# A nanobody interface with a Bradyrhizobium DUF4384 protein

The target was a DUF4384 domain-containing protein from unclassified Bradyrhizobium: MGSTPTALLDLTGASPSNQAELSVEMLPGRTVTIGSLVSFKVTSKKPGYVVLMDVDAAGRLTQIYPNTASLIRTTRSNGNYVKPGSSLIIPLPTDPYTGVRYVVSPPNGQAMIVGILSASPVQILDLPDIPAEILGKPEMVLAYLSKRTSELRIPDQHDQLREAKWSFDAKPYIIQ

The starting nanobody, numbered sequentially along its chain, was: EVQLVESGGGLVQAGGSLRLSCVASGITLEDDLLAWYRQPPGNERDWVATIFLDLTGYADSVKGRFTVSRDNAKNTLYLQMNSLEPEDTATYYCWDNDYDIWGQGTLVTVSS

In silico complex, binder last:
């Protein structure tokens, strides 16, 4: 057996944790072509605020939801909130013009969608691009993003900067 | 001041082994994304191996022969190189992604 352990469980004394059992499903599937429109179905077994990140084949990290267009066009302050028993569909079937549409863009190759769930309200995460040395290694990419996310501090309801509880789900996909 | 210092390079016959060390000062390596690179004579630096937490990754050309590891008590990154080939001749550098710093390198020469 190779030296490729189950990275998420193995990694982390500060391990990426998916205690909320966050699940991000990419529709219509995980092999797509440039110019395709994609959507996402998000579920979680604990309530929280979801952020979707895209890692392209060159390691560029882009927050695809919430984004500026989705935040400006909606009056819902908690549009990225998910709770057990329901799912969040991005974009919503009834509002395809919110600017949350993800159009598959260059470069071709292996990319990854990462869902991040915060127990505390959050809309924007300032996270770095992925180092080239770990591209193509999904477990390392997720561990790296988990570490960088855990370094963020978010004001709680008492205006104190605190570590937030984070859950992660990552789905590699192919752009052809 | 933050510094990485490689050691352990030298002349070795093909089939031999060497262990390279990279000692850090001014920073703690334990949680950093760390890598080894090598620069063959007259060529660009090539990625060799990465360690982050307990995960490791290797270039195809060294898989099964090289092992990257870290000793947190000694604040030291290691590269164990076995079954060395002449094509492994290069200056080897350690790199810390979190600080974007490099060591000065240690030369490995593999004779046939």
């Amino acid at each position: 057996m190779g030296s490729t352990p189950t990275a998420l469980l193995d990694l982390t004394g500060a391990s990426p944790s998916n205690q909320a059992e966050l699940s991000v499903e990419m529709l219509p599937g995980r092999t797509v072509t440039i110019g395709s429109l994609v959507s996402f179905k998000v579920t979680s077994k604990k309530p929280g605020y979801v952020v979707l990140m895209d890692v392209d084949a060159a390691g560029r990290l882009t927050q695809i939801y919430p984004n500026t267009a989705s935040l400006i066009r909606t009056t819902r302050s908690n549009g990225n909130y998910v709770k057990p028993g329901s799912s969040l569909i991005i974009p919503l079937p009834t509002d395809p013009y919110t600017g949350v549409r993800y159009v598959v863009s260059p470069p071709n190759g292996q990319a990854m969608i990462v869902g991040i769930l915060s127990a505390s309200p959050v809309q924007i995460l300032d996270l770095p691009d992925i180092p080239a040395e770990i591209l193509g290694k999904p477990e390392m990419v997720l561990a790296y993003l988990s570490k960088r996310t855990s370094e963020l501090r978010i004001p709680d309801q008492h205006d104190q900067l605190r570590e937030a509880k984070w859950s992660f789900d990552a789905k590699p996909y192919i752009i052809q | 001041e933050v510094q990485l210092v490689e050691s352990g390079g030298g002349l070795v016959q093909a089939g031999g082994s060497l262990r390279l060390s990279c000692v850090a000062s001014g920073i703690t390596l334990e949680d950093d994304l760390l890598a080894w690179y090598r620069q063959p004579p007259g060529n660009e630096r090539d990625w060799v191996a990465t360690i982050f937490l307990d995960l490791t990754g290797y270039a195809d050309s060294v898989k099964g022969r090289f092992t990257v590891s870290r000793d947190n008590a000694k604040n030291t990154l290691y590269l164990q190189m076995n079954s060395l080939e002449p094509e492994d001749t290069a200056t080897y550098y350690c790199w810390d992604n979190d600080y974007d710093i490099w060591g000065q390198g240690t030369l490995v020469t593999v004779s046939s």

Every structure and binding verdict here is a prediction from a modelled interface, not a measurement.

## The CDR loops and the target helix

Taken alone, the p.Phe52Tyr + p.Gly57Pro design was predicted to bind far less tightly than the starting nanobody. In CDR2, Phe52 had rested against target Ala143, Tyr144 and Lys147, while Gly57 grazed target Lys137 and Met140. No reliable complex emerged, perhaps because the hydroxyl was costly to bury or proline constrained the backbone.

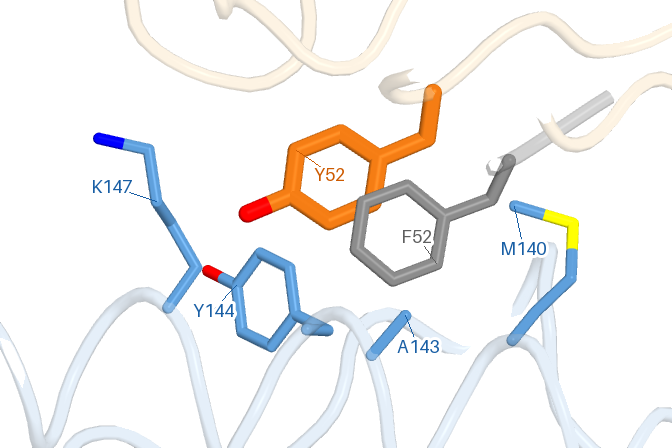
The p.Phe52Tyr edit, old side chain gray and new orange, with target Met140, Ala143, Tyr144 and Lys147 in blue. Throughout, dashed lines are the polar contacts of just the one model drawn; some don't hold up in repeat predictions, and the text doesn't count them.

The p.Asn97His + p.Asp98Glu design brought a predicted affinity gain and became the incumbent. In CDR3, His97 kept asparagine's contact with target Pro131 and added target Tyr144, while Glu98 preserved the salt bridge to target Arg148. Packing between rings plausibly helped, although neither edit was tested separately.

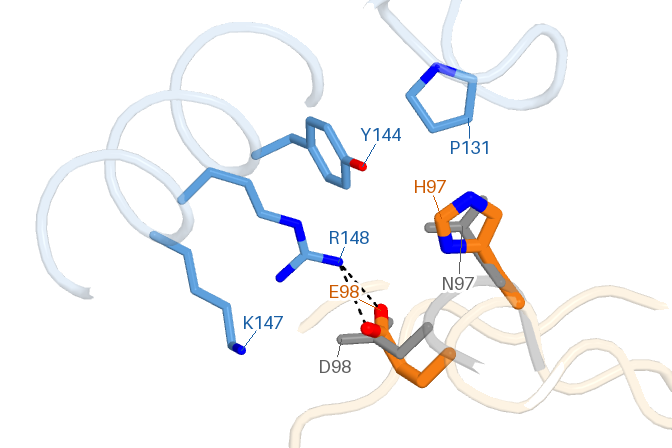
The p.Asn97His + p.Asp98Glu edits with target Pro131, Tyr144 and Arg148.

Following p.Asp31Asn + p.Phe52Tyr + p.Leu55Val, the complex showed severely impaired predicted binding. Asp31 in CDR1 had touched target Lys147, and Leu55 in CDR2 had covered target Glu139 and Met140. The binder could no longer be placed with confidence. This second failure with Tyr52 cast suspicion on its hydroxyl without isolating it.

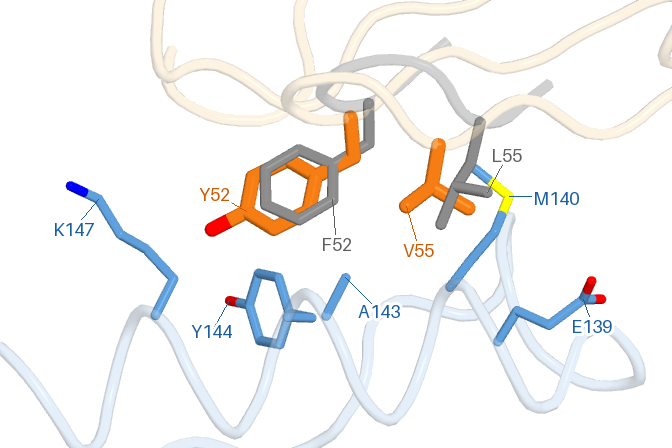
The p.Phe52Tyr + p.Leu55Val edits with target Glu139, Met140, Ala143 and Tyr144.

Set against the incumbent, p.Asp31Pro + p.His97Met was predicted to bind more weakly. Met97 retained histidine's target partners, Pro131 and Tyr144, but Pro31 only brushed target Lys147, and binder Leu33 lost contact with target Tyr144. Proline may have distorted CDR1, or flexible methionine may have substituted poorly for a flat ring.

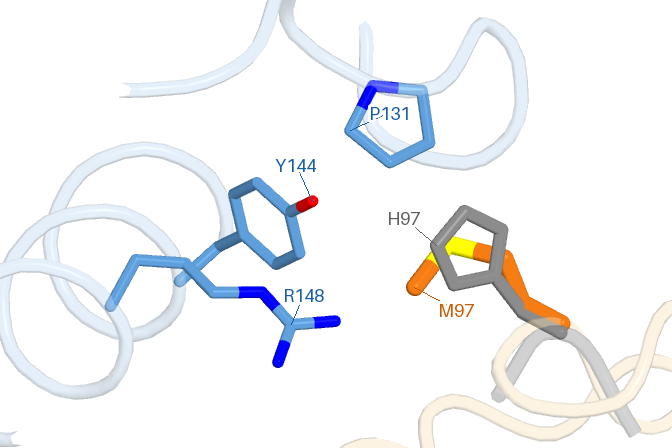
The p.His97Met edit with target Pro131, Tyr144 and Arg148.

With p.Asp31Gly + p.Phe52Leu + p.Leu53Phe in place, the target was expected to be held more tightly. Gly31 and Leu52 gave up packing against target Lys147, though Leu52 still met target Ala143 and Tyr144. Phe53 covered target Ala143 and Lys147, whereas Leu53 had lacked a steady partner. Binder Glu98 gained a salt bridge to Lys147, while approaching the target's like-charged Glu151. Sharing the helix between two nonpolar side chains may have improved the fit, and all three edits entered the incumbent.

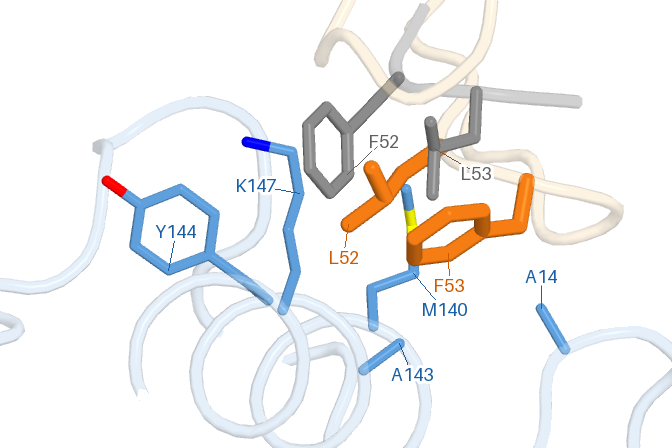
The p.Phe52Leu + p.Leu53Phe edits with target Ala143, Tyr144 and Lys147.

The verdict on p.Leu55Ile + p.Glu98Ala was greatly diminished predicted affinity. No dependable binding geometry remained. Alanine removed the charge that had paired with target Lys147, and isoleucine, branching nearer the backbone, may have fitted target Glu139 and Met140 less well than leucine.

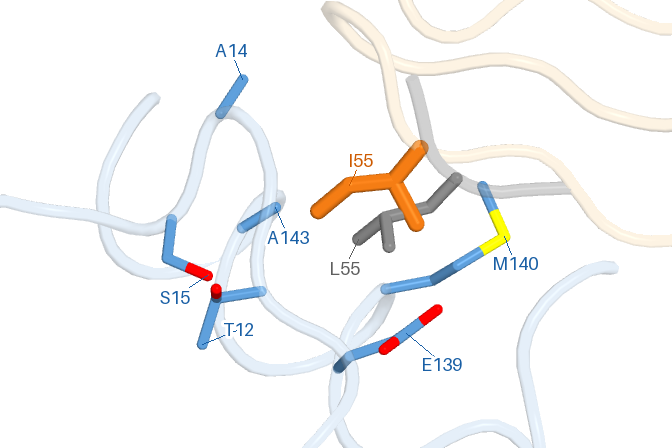
The p.Leu55Ile edit with target Glu139, Met140 and Ala143.

## Around target Glu133 and Met140

As a pair, p.Leu33Ile + p.Trp95Thr was predicted to loosen binding relative to the incumbent. Ile33 kept target Ile134 but exchanged Pro131 for Tyr144, while Thr95 in CDR3 lost tryptophan's packing against target Glu133. Binder His97 also left Tyr144. New polar links, from binder Gly31 and Asp32 to target Lys147 and from binder Thr50 to Glu133, apparently could not repay the lost packing.

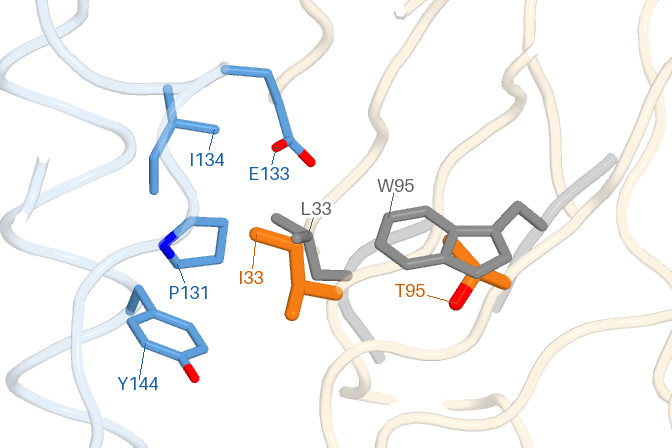
The p.Leu33Ile + p.Trp95Thr edits with target Pro131, Glu133, Ile134 and Tyr144.

The p.Leu33Ala + p.Leu55Phe + p.Thr56Ile design gave a large predicted affinity loss, with no trustworthy placement. Alanine was probably too short to replace Leu33 against target Pro131 and Ile134, and phenylalanine may have crowded target Glu139 and Met140. Binder Thr56 had only skimmed Met140.

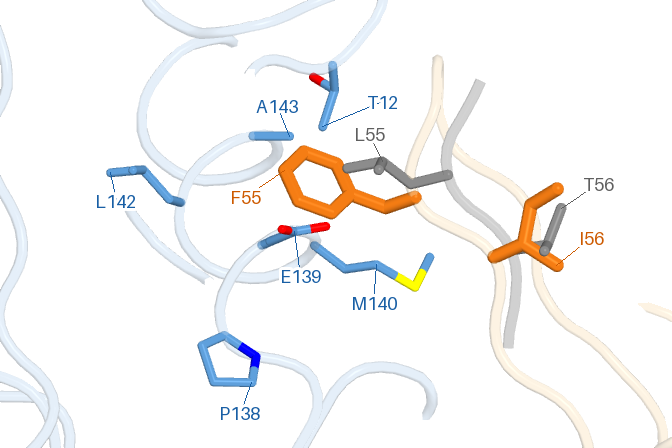
The p.Leu55Phe + p.Thr56Ile edits, overlaid on the earlier design's pose, with target Glu139, Met140 and Ala143.

After p.Thr50Arg + p.Asp54His, modelled binding was badly impaired and the binder's position became uncertain. In CDR2, Thr50 had sat against target Glu133 and Met140, while Asp54 scarcely reached target Gly13. Although arginine complements glutamate in charge, it may have been too large for this space.

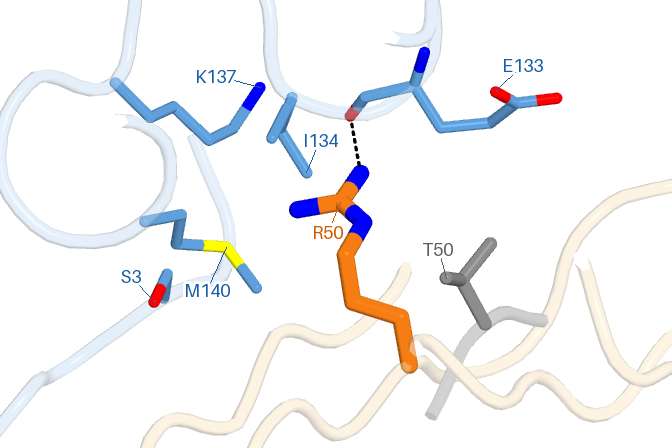
The p.Thr50Arg edit with target Glu133, Lys137 and Met140.

Between p.Thr50Ile + p.Gly57Arg and the incumbent, the new design was the weaker predicted binder. Unlike glycine, Arg57 hydrogen-bonded to the backbone of target Glu133 and lay against target Gly136 and Lys137. The backbone of binder Thr56 also bonded to Lys137. Ile50 kept Glu133 but lost target Met140, suggesting that a poorer fit there could have outweighed the added bonds.

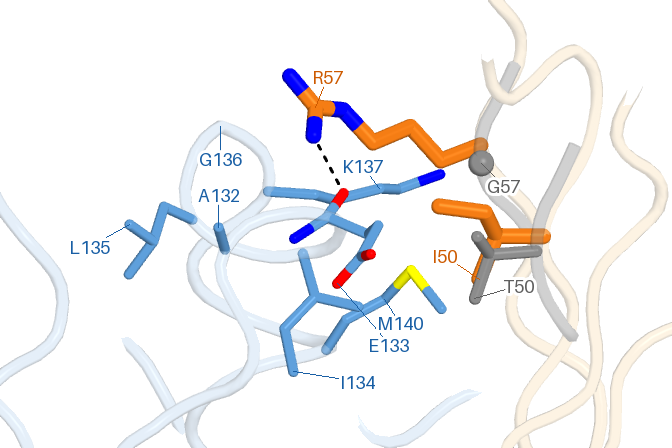
The p.Thr50Ile + p.Gly57Arg edits with target Glu133, Gly136, Lys137 and Met140.

Were p.Leu55Tyr + p.His97Trp adopted, the target would be held far more weakly, according to the prediction. Both edits introduced larger aromatic groups, where Leu55 had met target Glu139 and Met140 and where His97 had met target Pro131 and Tyr144. Crowding was plausible, but no reliable structure was available to show it.

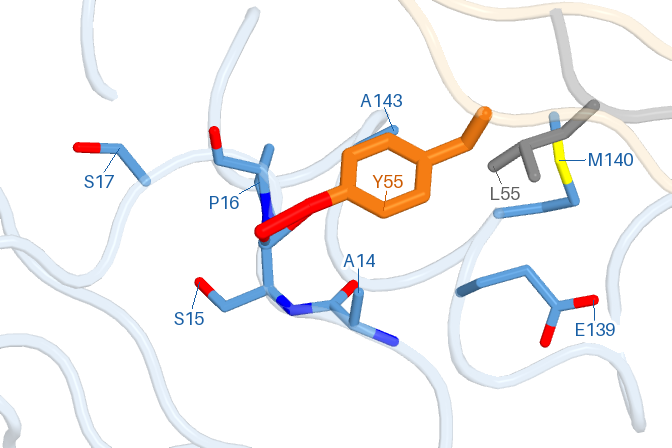
The p.Leu55Tyr edit with target Glu139, Met140 and Ala143.

## The CDR1 edge and CDR3

For p.Gly31Asp + p.Asp32Asn, predicted affinity was roughly retained, and the incumbent stayed. Asp31, like glycine, made only glancing contact with target Lys147, and neither side chain at binder position 32 had a steady partner. Moving a negative charge along this edge seemed to matter little.

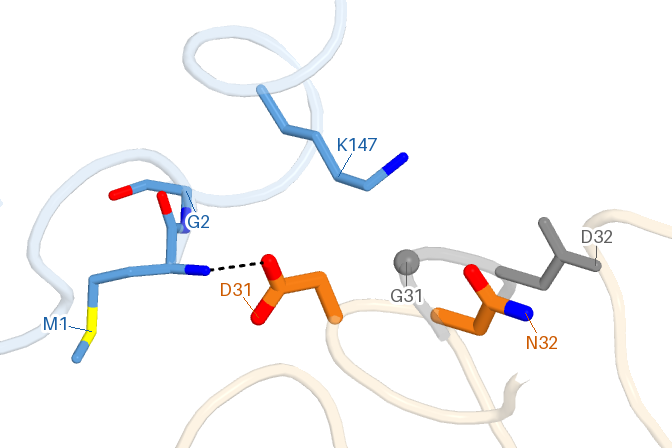
The p.Gly31Asp + p.Asp32Asn edits with target Met1, Gly2 and Lys147.

On its own, the p.Gly31Leu + p.His97Asn design was expected to bind less tightly than the incumbent. Leu31 remained at the fringe of target Lys147. Asn97 replaced histidine's packing against target Pro131 and Tyr144 with a hydrogen bond to Tyr144, again suggesting that this patch preferred a compact ring.

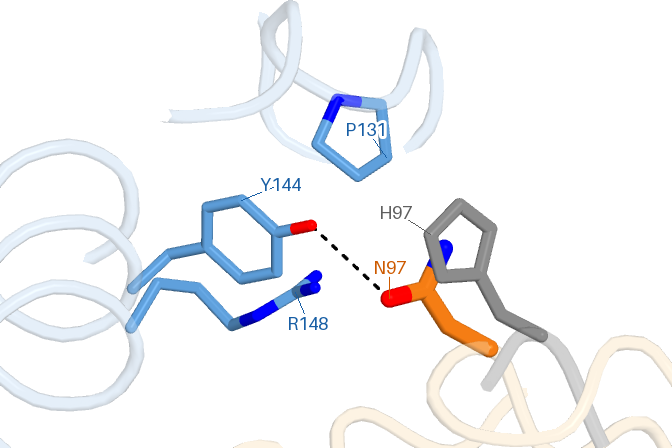
The p.His97Asn edit with target Pro131, Tyr144 and Arg148.

## The CDR2 flanks and the target lysines

The p.Thr50Met + p.Tyr58Gly design led to a steep predicted affinity loss and no convincing complex. Methionine may have overfilled threonine's place beside target Glu133 and Met140. Binder Tyr58 had hardly touched target Lys137, but glycine there could have loosened the strand supporting CDR2.

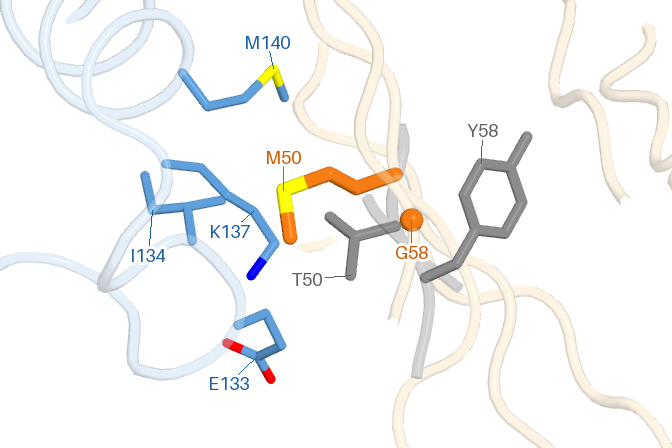
The p.Thr50Met + p.Tyr58Gly edits with target Glu133, Lys137 and Met140.

Following p.Thr50Ile + p.Thr56Trp + p.Gly57Gln, computed binding was greatly impaired. All three edits added bulk near target Met140, which Thr50 had pressed against and the other two residues had grazed. The new contacts could not be established, but enlarging position 50 had again accompanied a loss.

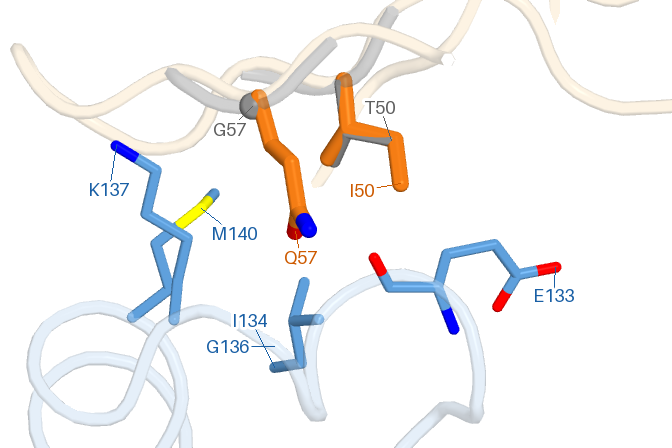
The p.Thr50Ile + p.Gly57Gln edits with target Glu133, Lys137 and Met140.

Compared directly, p.Gly31Ala + p.Tyr58Met + p.Glu98Asp and the incumbent were predicted to bind about equally. Ala31 stayed marginal to target Lys147, and Met58 lost a faint contact with target Lys137. The shorter Asp98 kept the Lys147 salt bridge and avoided target Glu151, yet no net benefit appeared, and the edits were not kept.

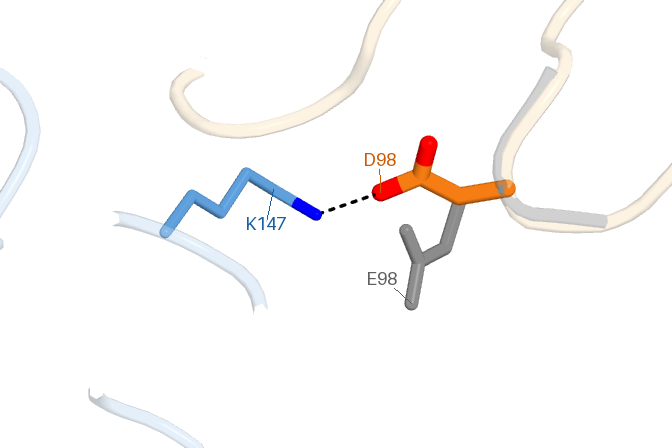
The p.Glu98Asp edit with target Lys147, the old binder superimposed on the new pose.

With p.Thr50Ala + p.Gly57Asn in place, the target was expected to be held more tightly, and both edits were kept. The binder shifted, leaving Ala50 in only light contact with target Glu133 and Met140. Asn57 hydrogen-bonded to the Glu133 backbone and settled against target Lys137 and Met140, which glycine had merely brushed. Shrinking position 50 may have allowed asparagine to seat, although their contributions were not separated.

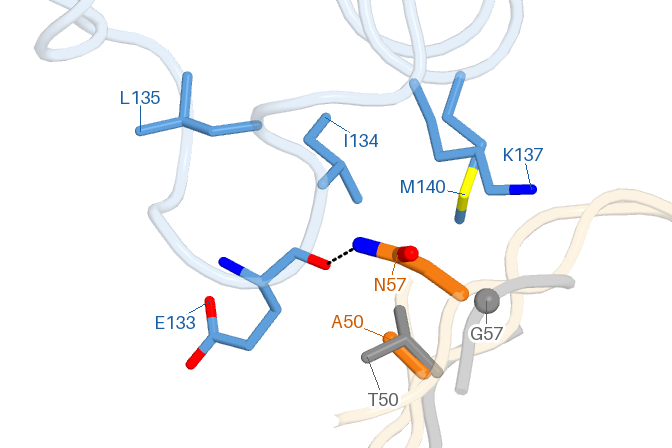
The p.Thr50Ala + p.Gly57Asn edits with target Glu133, Lys137 and Met140.

## The whole interface

This last design was the best overall, with a confidently modelled interface and far better predicted binding than the start. It carried p.Asp31Gly + p.Thr50Ala + p.Phe52Leu + p.Leu53Phe + p.Gly57Asn + p.Asn97His + p.Asp98Glu.

Its sequence was: EVQLVESGGGLVQAGGSLRLSCVASGITLEGDLLAWYRQPPGNERDWVAAILFDLTNYADSVKGRFTVSRDNAKNTLYLQMNSLEPEDTATYYCWDHEYDIWGQGTLVTVSS

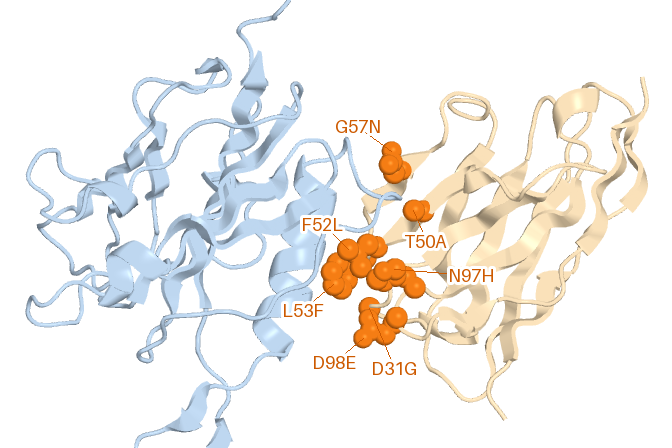
The final complex, target pale blue and binder pale orange, with side chains that differ from the start as orange spheres.

The predictions favored nonpolar cover along the target helix: binder Leu52 and Phe53 over Ala143, Tyr144 and Lys147, and binder Leu55 over Glu139 and Met140. On the target loop, they favored binder Leu33 against Pro131 and Ile134, with the binder's Trp95 and untested framework residues Tyr37 and Trp47 around Glu133. They also favored small Ala50 paired with hydrogen-bonding Asn57, a histidine ring at 97 spanning target Pro131 and Tyr144, and an acid at 98 for target Lys147.

They disfavored designs with anything larger than threonine at binder position 50, tyrosine at 52, a replacement for Leu33, Leu55, Trp95 or His97, or no charge at 98, though each such edit came with others. Extra polar bonds did not rescue predicted affinity in designs that gave up packing without enough in return.